Fitting an antibody to a charged, helical site on L-dopachrome isomerase

This site on L-dopachrome isomerase from Sedentaria mixes acidic and basic side chains with small hydrophobic patches, mostly on helices. A binder has to cover the greasy parts while leaving nearby charges a partner or access to water. All structures and outcomes here are computer predictions of binding, not measurements.

Target: MPQFIINTNVPKAEIPPNMMAEVSELVSKLVGKPETYVATHVLPDQLMTFGGTTGRCALCTLYCIGKIGQEENKRYTAALMEKINRELKIDVDRMYIYYVDQERANVGWNGTTFA

Starting antibody Fv: VH: EVQLQQSGAELVKPGASVKLSCTASGFTFTEYEIHWVKQRPEQGLEWIGRIYPFNGFLRYDPKFQGKATITADTSSNSAYLQVSSLTSEDTAVYYCARMPESEDDEGYWGQGTSVTVSS VL: DIQMTQTTSSLSASLGDRVTISCRASQDVYGFVNWYQQKPDGTVKLLIYYANKLQSGVPSRFSGSGSGTDYSLTISNLEQEDVATYFCQQYILSPETFGGGTKLEIK

Predicted complex (target, then binder):
Amino acid sequence: MPQFIINTNVPKAEIPPNMMAEVSELVSKLVGKPETYVATHVLPDQLMTFGGTTGRCALCTLYCIGKIGQEENKRYTAALMEKINRELKIDVDRMYIYYVDQERANVGWNGTTFA
Amino acid sequence: EVQLQQSGAELVKPGASVKLSCTASGFTFTEYEIHWVKQRPEQGLEWIGRIYPFNGFLRYDPKFQGKATITADTSSNSAYLQVSSLTSEDTAVYYCARMPESEDDEGYWGQGTSVTVSS
Amino acid sequence: DIQMTQTTSSLSASLGDRVTISCRASQDVYGFVNWYQQKPDGTVKLLIYYANKLQSGVPSRFSGSGSGTDYSLTISNLEQEDVATYFCQQYILSPETFGGGTKLEIK
Repeated sequence: MPQFIINTNVPKAEIPPNMMAEVSELVSKLVGKPETYVATHVLPDQLMTFGGTTGRCALCTLYCIGKIGQEENKRYTAALMEKINRELKIDVDRMYIYYVDQERANVGWNGTTFA
Repeated sequence: EVQLQQSGAELVKPGASVKLSCTASGFTFTEYEIHWVKQRPEQGLEWIGRIYPFNGFLRYDPKFQGKATITADTSSNSAYLQVSSLTSEDTAVYYCARMPESEDDEGYWGQGTSVTVSS
Repeated sequence: DIQMTQTTSSLSASLGDRVTISCRASQDVYGFVNWYQQKPDGTVKLLIYYANKLQSGVPSRFSGSGSGTDYSLTISNLEQEDVATYFCQQYILSPETFGGGTKLEIK
């Protein structure tokens, strides 16, 4: 089920208040899963470098059961990086997004798994 | 074939409420969001909100919060729109629809239900 | 909210013409744009989803294109049955707003 995590050195005070709600909808639309299953998480104020420098950067992970693939990930990357750039002013060449295709049996929710 | 069958036209008085129905067939009702759209006479289309029938998860346009209530009943494969405290501004055709939710999904609309609010 | 703008509110064309209807989003919508046809009797149907994908059962003379904030619907070889109002809609973020519509008439 979709989980999108953003680790960034951007200060918490600079995170727009509606950003995570909008990222939640964006993830739902991109992967084609109901938003009720989407979880989003931003970790601001992190000690980070990218390319040896401390300017704004992000390390992100998108987990999903299925919907992860070569062509899909290109589309996700374009949309998610543009959103993060717009909201957090992080250049797109200073971000990584790692994609994890989850096994149903390895995802727990509501007292059980998705197996 | 996918179909969304809407309830018949309504003539209602100001101050009352109306509840419109939308019955789905040809697809698994719990797997797709149902949207509601308003169209005032000779006006454009306004998105009201959507519901995920599996668990009732809702999104509304804020301007319809408190005016519109969307529900679903999985036992009858039906979604509902209730419009409360009716005024002349609520005179419209109301559509239910299954809309695309990804780059590979398709969409289908109901025939619309006309609501006339008259004193 | 994301605004969808159709600057042309009405359009008149001849049978057999090629017409293009434009739609501009107030921000990038990443191709999440639908095009709808509303007939004079009020019937609405989806023509194009995800900017350029043809809905099942829609004639191939309809096509969509665009990216970023600029999207268009093209109707080739215009037919009498194409008399309708055409709406774009973004569906990336709620409220999933519609354009104001473009009414197509045949001369």

Numbering runs sequentially along each chain. Antibody residues are marked heavy or light, and all others are the target's. Each mutant is compared with the baseline, the best design so far.

What happens when heavy Y52W is paired with light F32I? The mutant underperforms in silico. Heavy Tyr52 rests on Pro34, Thr36 and Tyr37, and tryptophan keeps only the first two. Light Phe32 covers Lys29 and Leu30, whereas isoleucine only grazes Lys29 and Arg75. Either loss could be responsible.

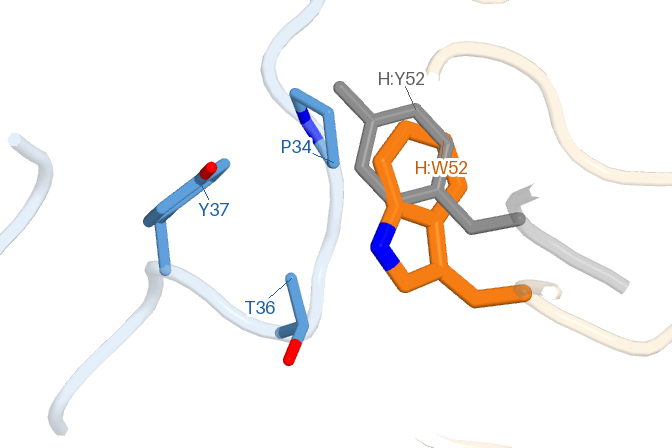
Heavy Y52W beside Pro34, Thr36 and Tyr37, with the old side chain gray, the new one orange and target residues blue. Dashes in these pictures mark polar contacts in a single prediction; only those that persist from model to model count as bonds in the text.

How do heavy F57S and light Y50V fare together? They rank lower. Heavy Phe57 lies against Glu35 and Thr36, but the small serine just brushes Thr36. Light Tyr50 has only a faint contact with Arg75, and valine has none that lasts. Losing the heavy ring is the likelier cause, though the edits are not separated.

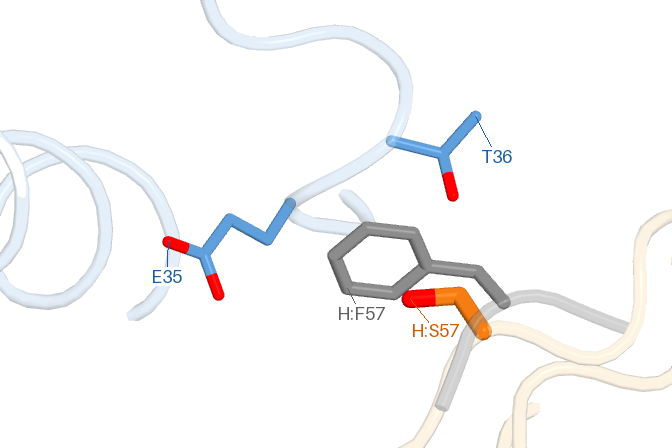
Heavy F57S with Glu35 and Thr36.

What about heavy E33Y with light G31K? This mutant comes out ahead in the prediction, and both edits enter the baseline. Heavy Glu33 has no steady partner, while tyrosine hydrogen-bonds to the backbone of Glu35 and removes a negative charge near that acid. Light position 31 makes no stable contact before or after. The contacts point to the tyrosine without proving it responsible.

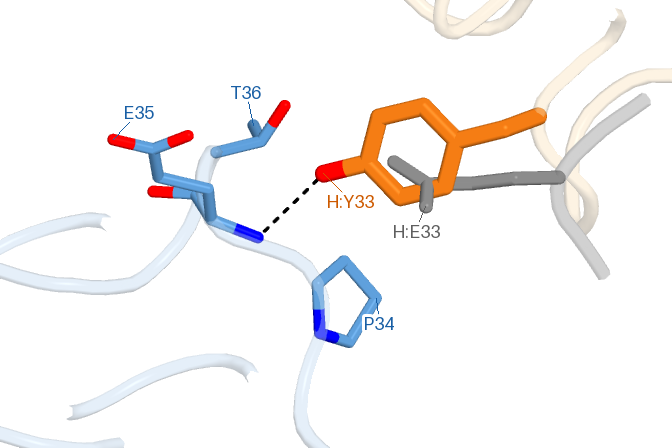
Heavy E33Y with Pro34, Glu35 and Thr36.

What does heavy Y52N do? It is expected to hurt. Asparagine gives up the ring's packing on Pro34 and Thr36, and neighboring heavy Asn55 loses its hydrogen bond to Thr36. This part of the target seems to need a broad, flat partner.

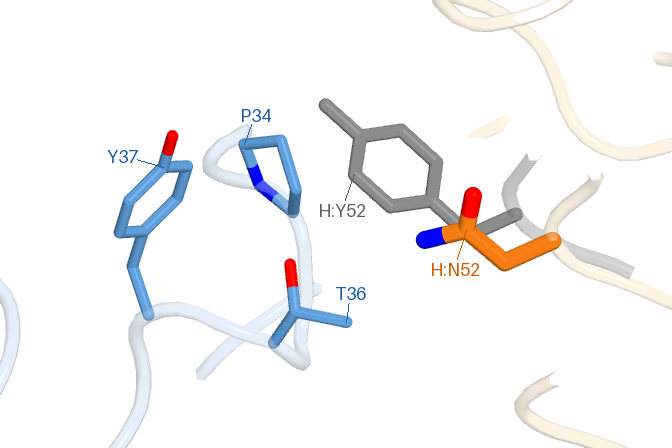
Heavy Y52N with Pro34, Thr36 and Tyr37.

How does heavy R59K with light E96W compare? It scores below the baseline. Lysine keeps the arginine's salt bridges to Glu25 and Glu35, but not its packing on Glu25 or its hydrogen bond to the Ala21 backbone. Light Trp96 hydrogen-bonds to Glu25 and leans on Lys29, but cannot replace the glutamate's salt bridge to that lysine. Light Tyr91 also loses its backbone hydrogen bond to Lys29, so disruption there may be the cost.

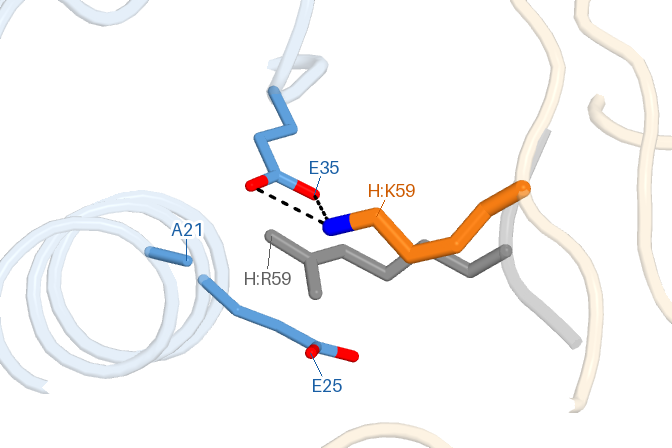
Heavy R59K with Ala21, Glu25 and Glu35.

Does heavy R50K make a difference? It ranks higher and becomes the baseline. The contacts do not explain this: the arginine's salt bridges to Glu25 and Glu35 disappear, and the lysine still sits near the like-charged Lys29. Perhaps the slimmer side chain fits this crowd of charges more easily.

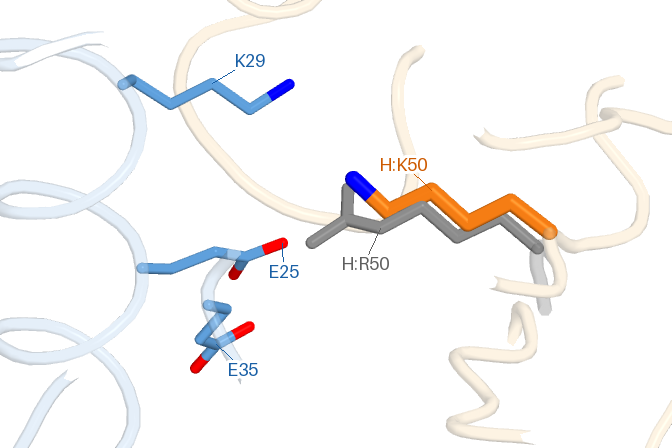
Heavy R50K with Glu25, Lys29 and Glu35.

What comes of light Y30F plus light Y91H? The prediction is about level, so the baseline stays. Phenylalanine lacks the hydroxyl that bonds to Glu82, but still packs on Ala79 and Glu82 and adds Ala78. Histidine keeps the backbone hydrogen bond to Lys29 and adds another bond to it. Both edits may be harmless, or they may offset each other.

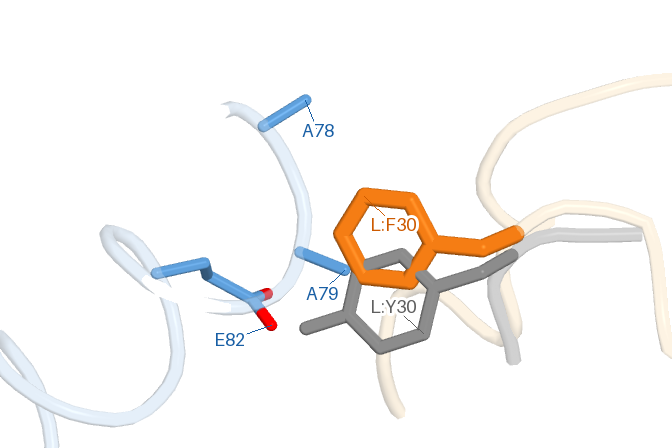
Light Y30F with Ala78, Ala79 and Glu82.

What is the effect of heavy E103L? The ranking hardly moves, and the edit is set aside. The glutamate's salt bridge to Arg75 gives way to glancing contacts with Leu30 and Arg75. That bridge apparently adds little, as is common when water competes for the charges.

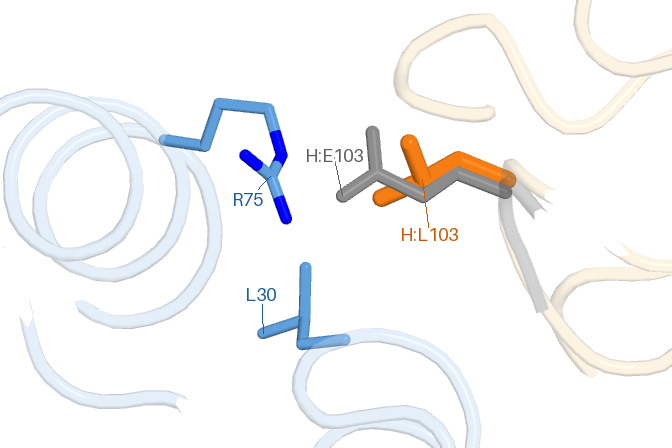
Heavy E103L with Leu30 and Arg75.

Where does heavy Y33F land? It roughly ties with the baseline, which keeps tyrosine. The hydrogen bond to the Glu35 backbone goes, leaving only a faint touch, while heavy Lys50 gains a salt bridge to Glu25. The ring may matter more than its hydroxyl.

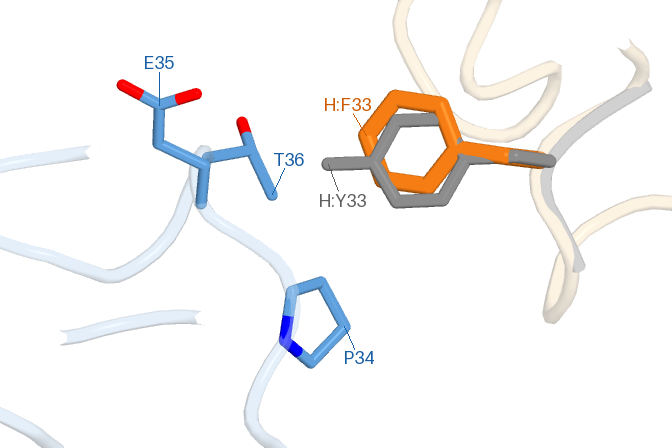
Heavy Y33F with Pro34, Glu35 and Thr36.

And heavy Y33K? It comes out far behind in the prediction. Lysine swaps the backbone hydrogen bond for a salt bridge to Glu35, but heavy Tyr52 leaves Pro34, heavy Asn55 loses its bond to Thr36, and heavy Glu101 loses its bridge to Lys29. An aromatic ring here plausibly supports its neighbors in a way a flexible, charged chain cannot.

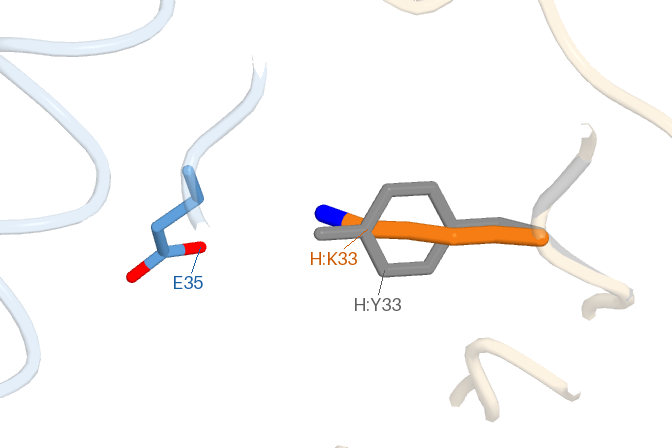
Heavy Y33K with Glu35, the old binder overlaid on the new pose.

How does light I92V perform? It outperforms the baseline by a wide margin in silico and replaces it. Isoleucine packs on Leu26 and Lys29, while valine, one carbon smaller, keeps only Leu26. Meanwhile light Asp28 settles against Glu82, and light Tyr30 gains a hydrogen bond to Arg86. Less bulk may let the light chain seat better against that helix.

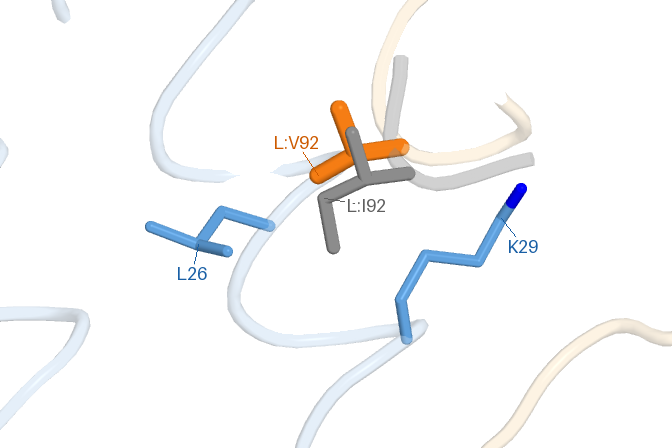
Light I92V with Leu26 and Lys29.

What follows from light Y30P? The mutant ranks lower. Tyrosine now spans Leu26, Ala79 and Glu82 and hydrogen-bonds to Glu82 and Arg86. Proline reaches only Ala79, and light Val92 loses Leu26 too. The compact residue seems unable to link the two helices.

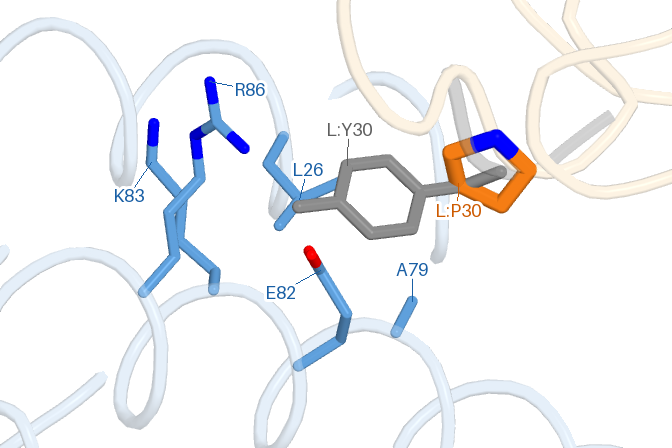
Light Y30P with Leu26, Ala79, Glu82, Lys83 and Arg86.

What does light F32W bring? It scores far below the baseline. Tryptophan keeps the phenylalanine's contact with Lys29 but loses Leu30, and light Val92 comes off Leu26. The larger ring probably holds the binder away from both leucines.

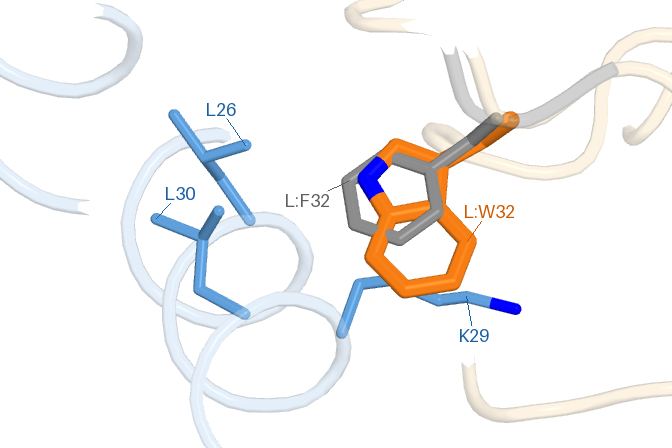
Light F32W with Leu26, Lys29 and Leu30.

How does light Y30W turn out? It underperforms in silico. Tryptophan covers Ala78, Ala79 and Glu82, but gives up Leu26 and both of tyrosine's hydrogen bonds. Light Val92 loses Leu26, and light Asp28 leaves Glu82. Since phenylalanine passes in an earlier paired mutant, ring size may matter along with the lost bonds.

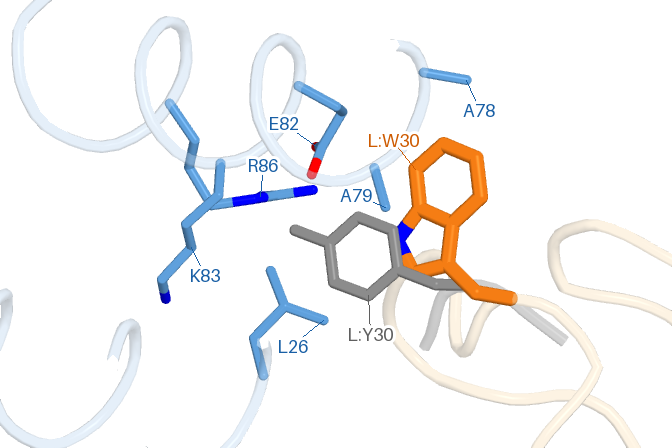
Light Y30W with Leu26, Ala78, Ala79, Glu82, Lys83 and Arg86.

Does heavy R59N change the ranking? Scarcely, and arginine stays. Its packing on Glu25 and salt bridge to Glu35 dwindle to marginal contacts, so both look dispensable. This hints that light E96W is the costlier half of the earlier pair with heavy R59K.

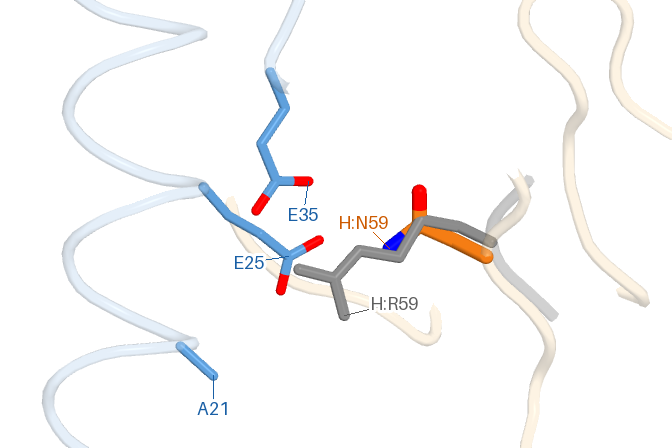
Heavy R59N with Ala21, Glu25 and Glu35.

What results from light Y91F with light V92I? The pair ranks far lower. Phenylalanine keeps the backbone hydrogen bond to Lys29, and isoleucine again presses on Lys29 as well as Leu26. Light Gln27 loses Arg86, and light Asp28 loses Glu82. Undoing the valine edit could account for this, though light Y91F is never tested alone.

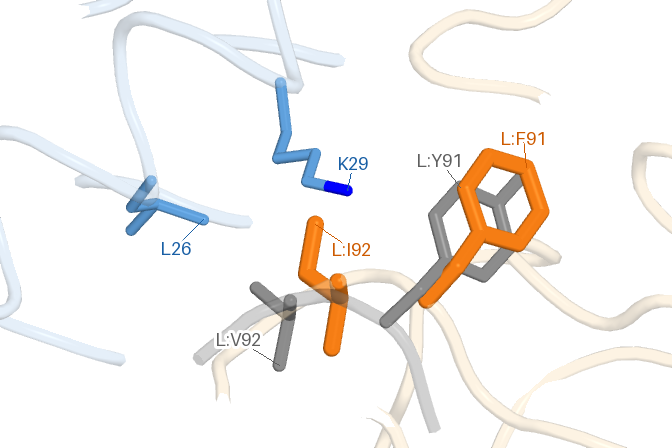
Light V92I and light Y91F with Leu26 and Lys29.

The best design carries heavy E33Y, heavy R50K, light G31K and light I92V. It ranks far above the start, with a confidently predicted interface.

Its sequence: VH: EVQLQQSGAELVKPGASVKLSCTASGFTFTEYYIHWVKQRPEQGLEWIGKIYPFNGFLRYDPKFQGKATITADTSSNSAYLQVSSLTSEDTAVYYCARMPESEDDEGYWGQGTSVTVSS VL: DIQMTQTTSSLSASLGDRVTISCRASQDVYKFVNWYQQKPDGTVKLLIYYANKLQSGVPSRFSGSGSGTDYSLTISNLEQEDVATYFCQQYVLSPETFGGGTKLEIK

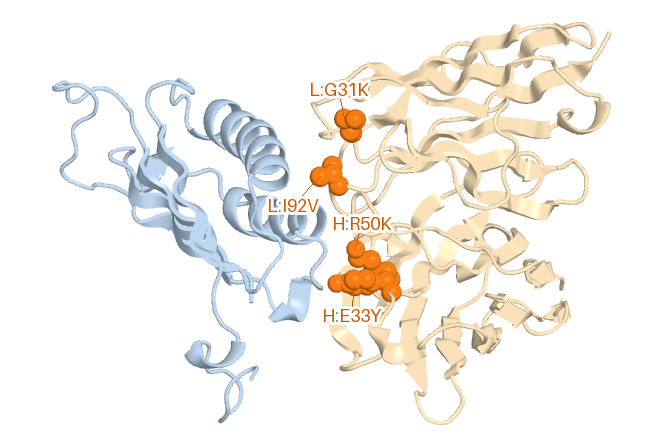
The final complex, with the target pale blue, the binder pale orange and side chains that differ from the start as orange spheres.

Against this target, the predictions favor closely fitted rings and modest hydrophobic side chains. Around Pro34, Glu35 and Thr36, they favor tyrosine or phenylalanine at heavy 33, tyrosine at heavy 52 and, less certainly, phenylalanine at heavy 57. Across Leu26, Lys29 and Leu30, they favor valine at light 92 and phenylalanine at light 32, with light Tyr30 reaching over to Glu82 and Arg86.

Charge is a less reliable guide. Lysine is preferred to arginine at heavy 50, the salt bridges from heavy 59 and 103 appear optional, and light Glu96 is probably worth keeping opposite Lys29. The predictions discourage tryptophan at light 30 or 32, isoleucine at light 92, proline at light 30, asparagine at heavy 52, and trading the ring at heavy 33 for lysine, even though that gains a salt bridge.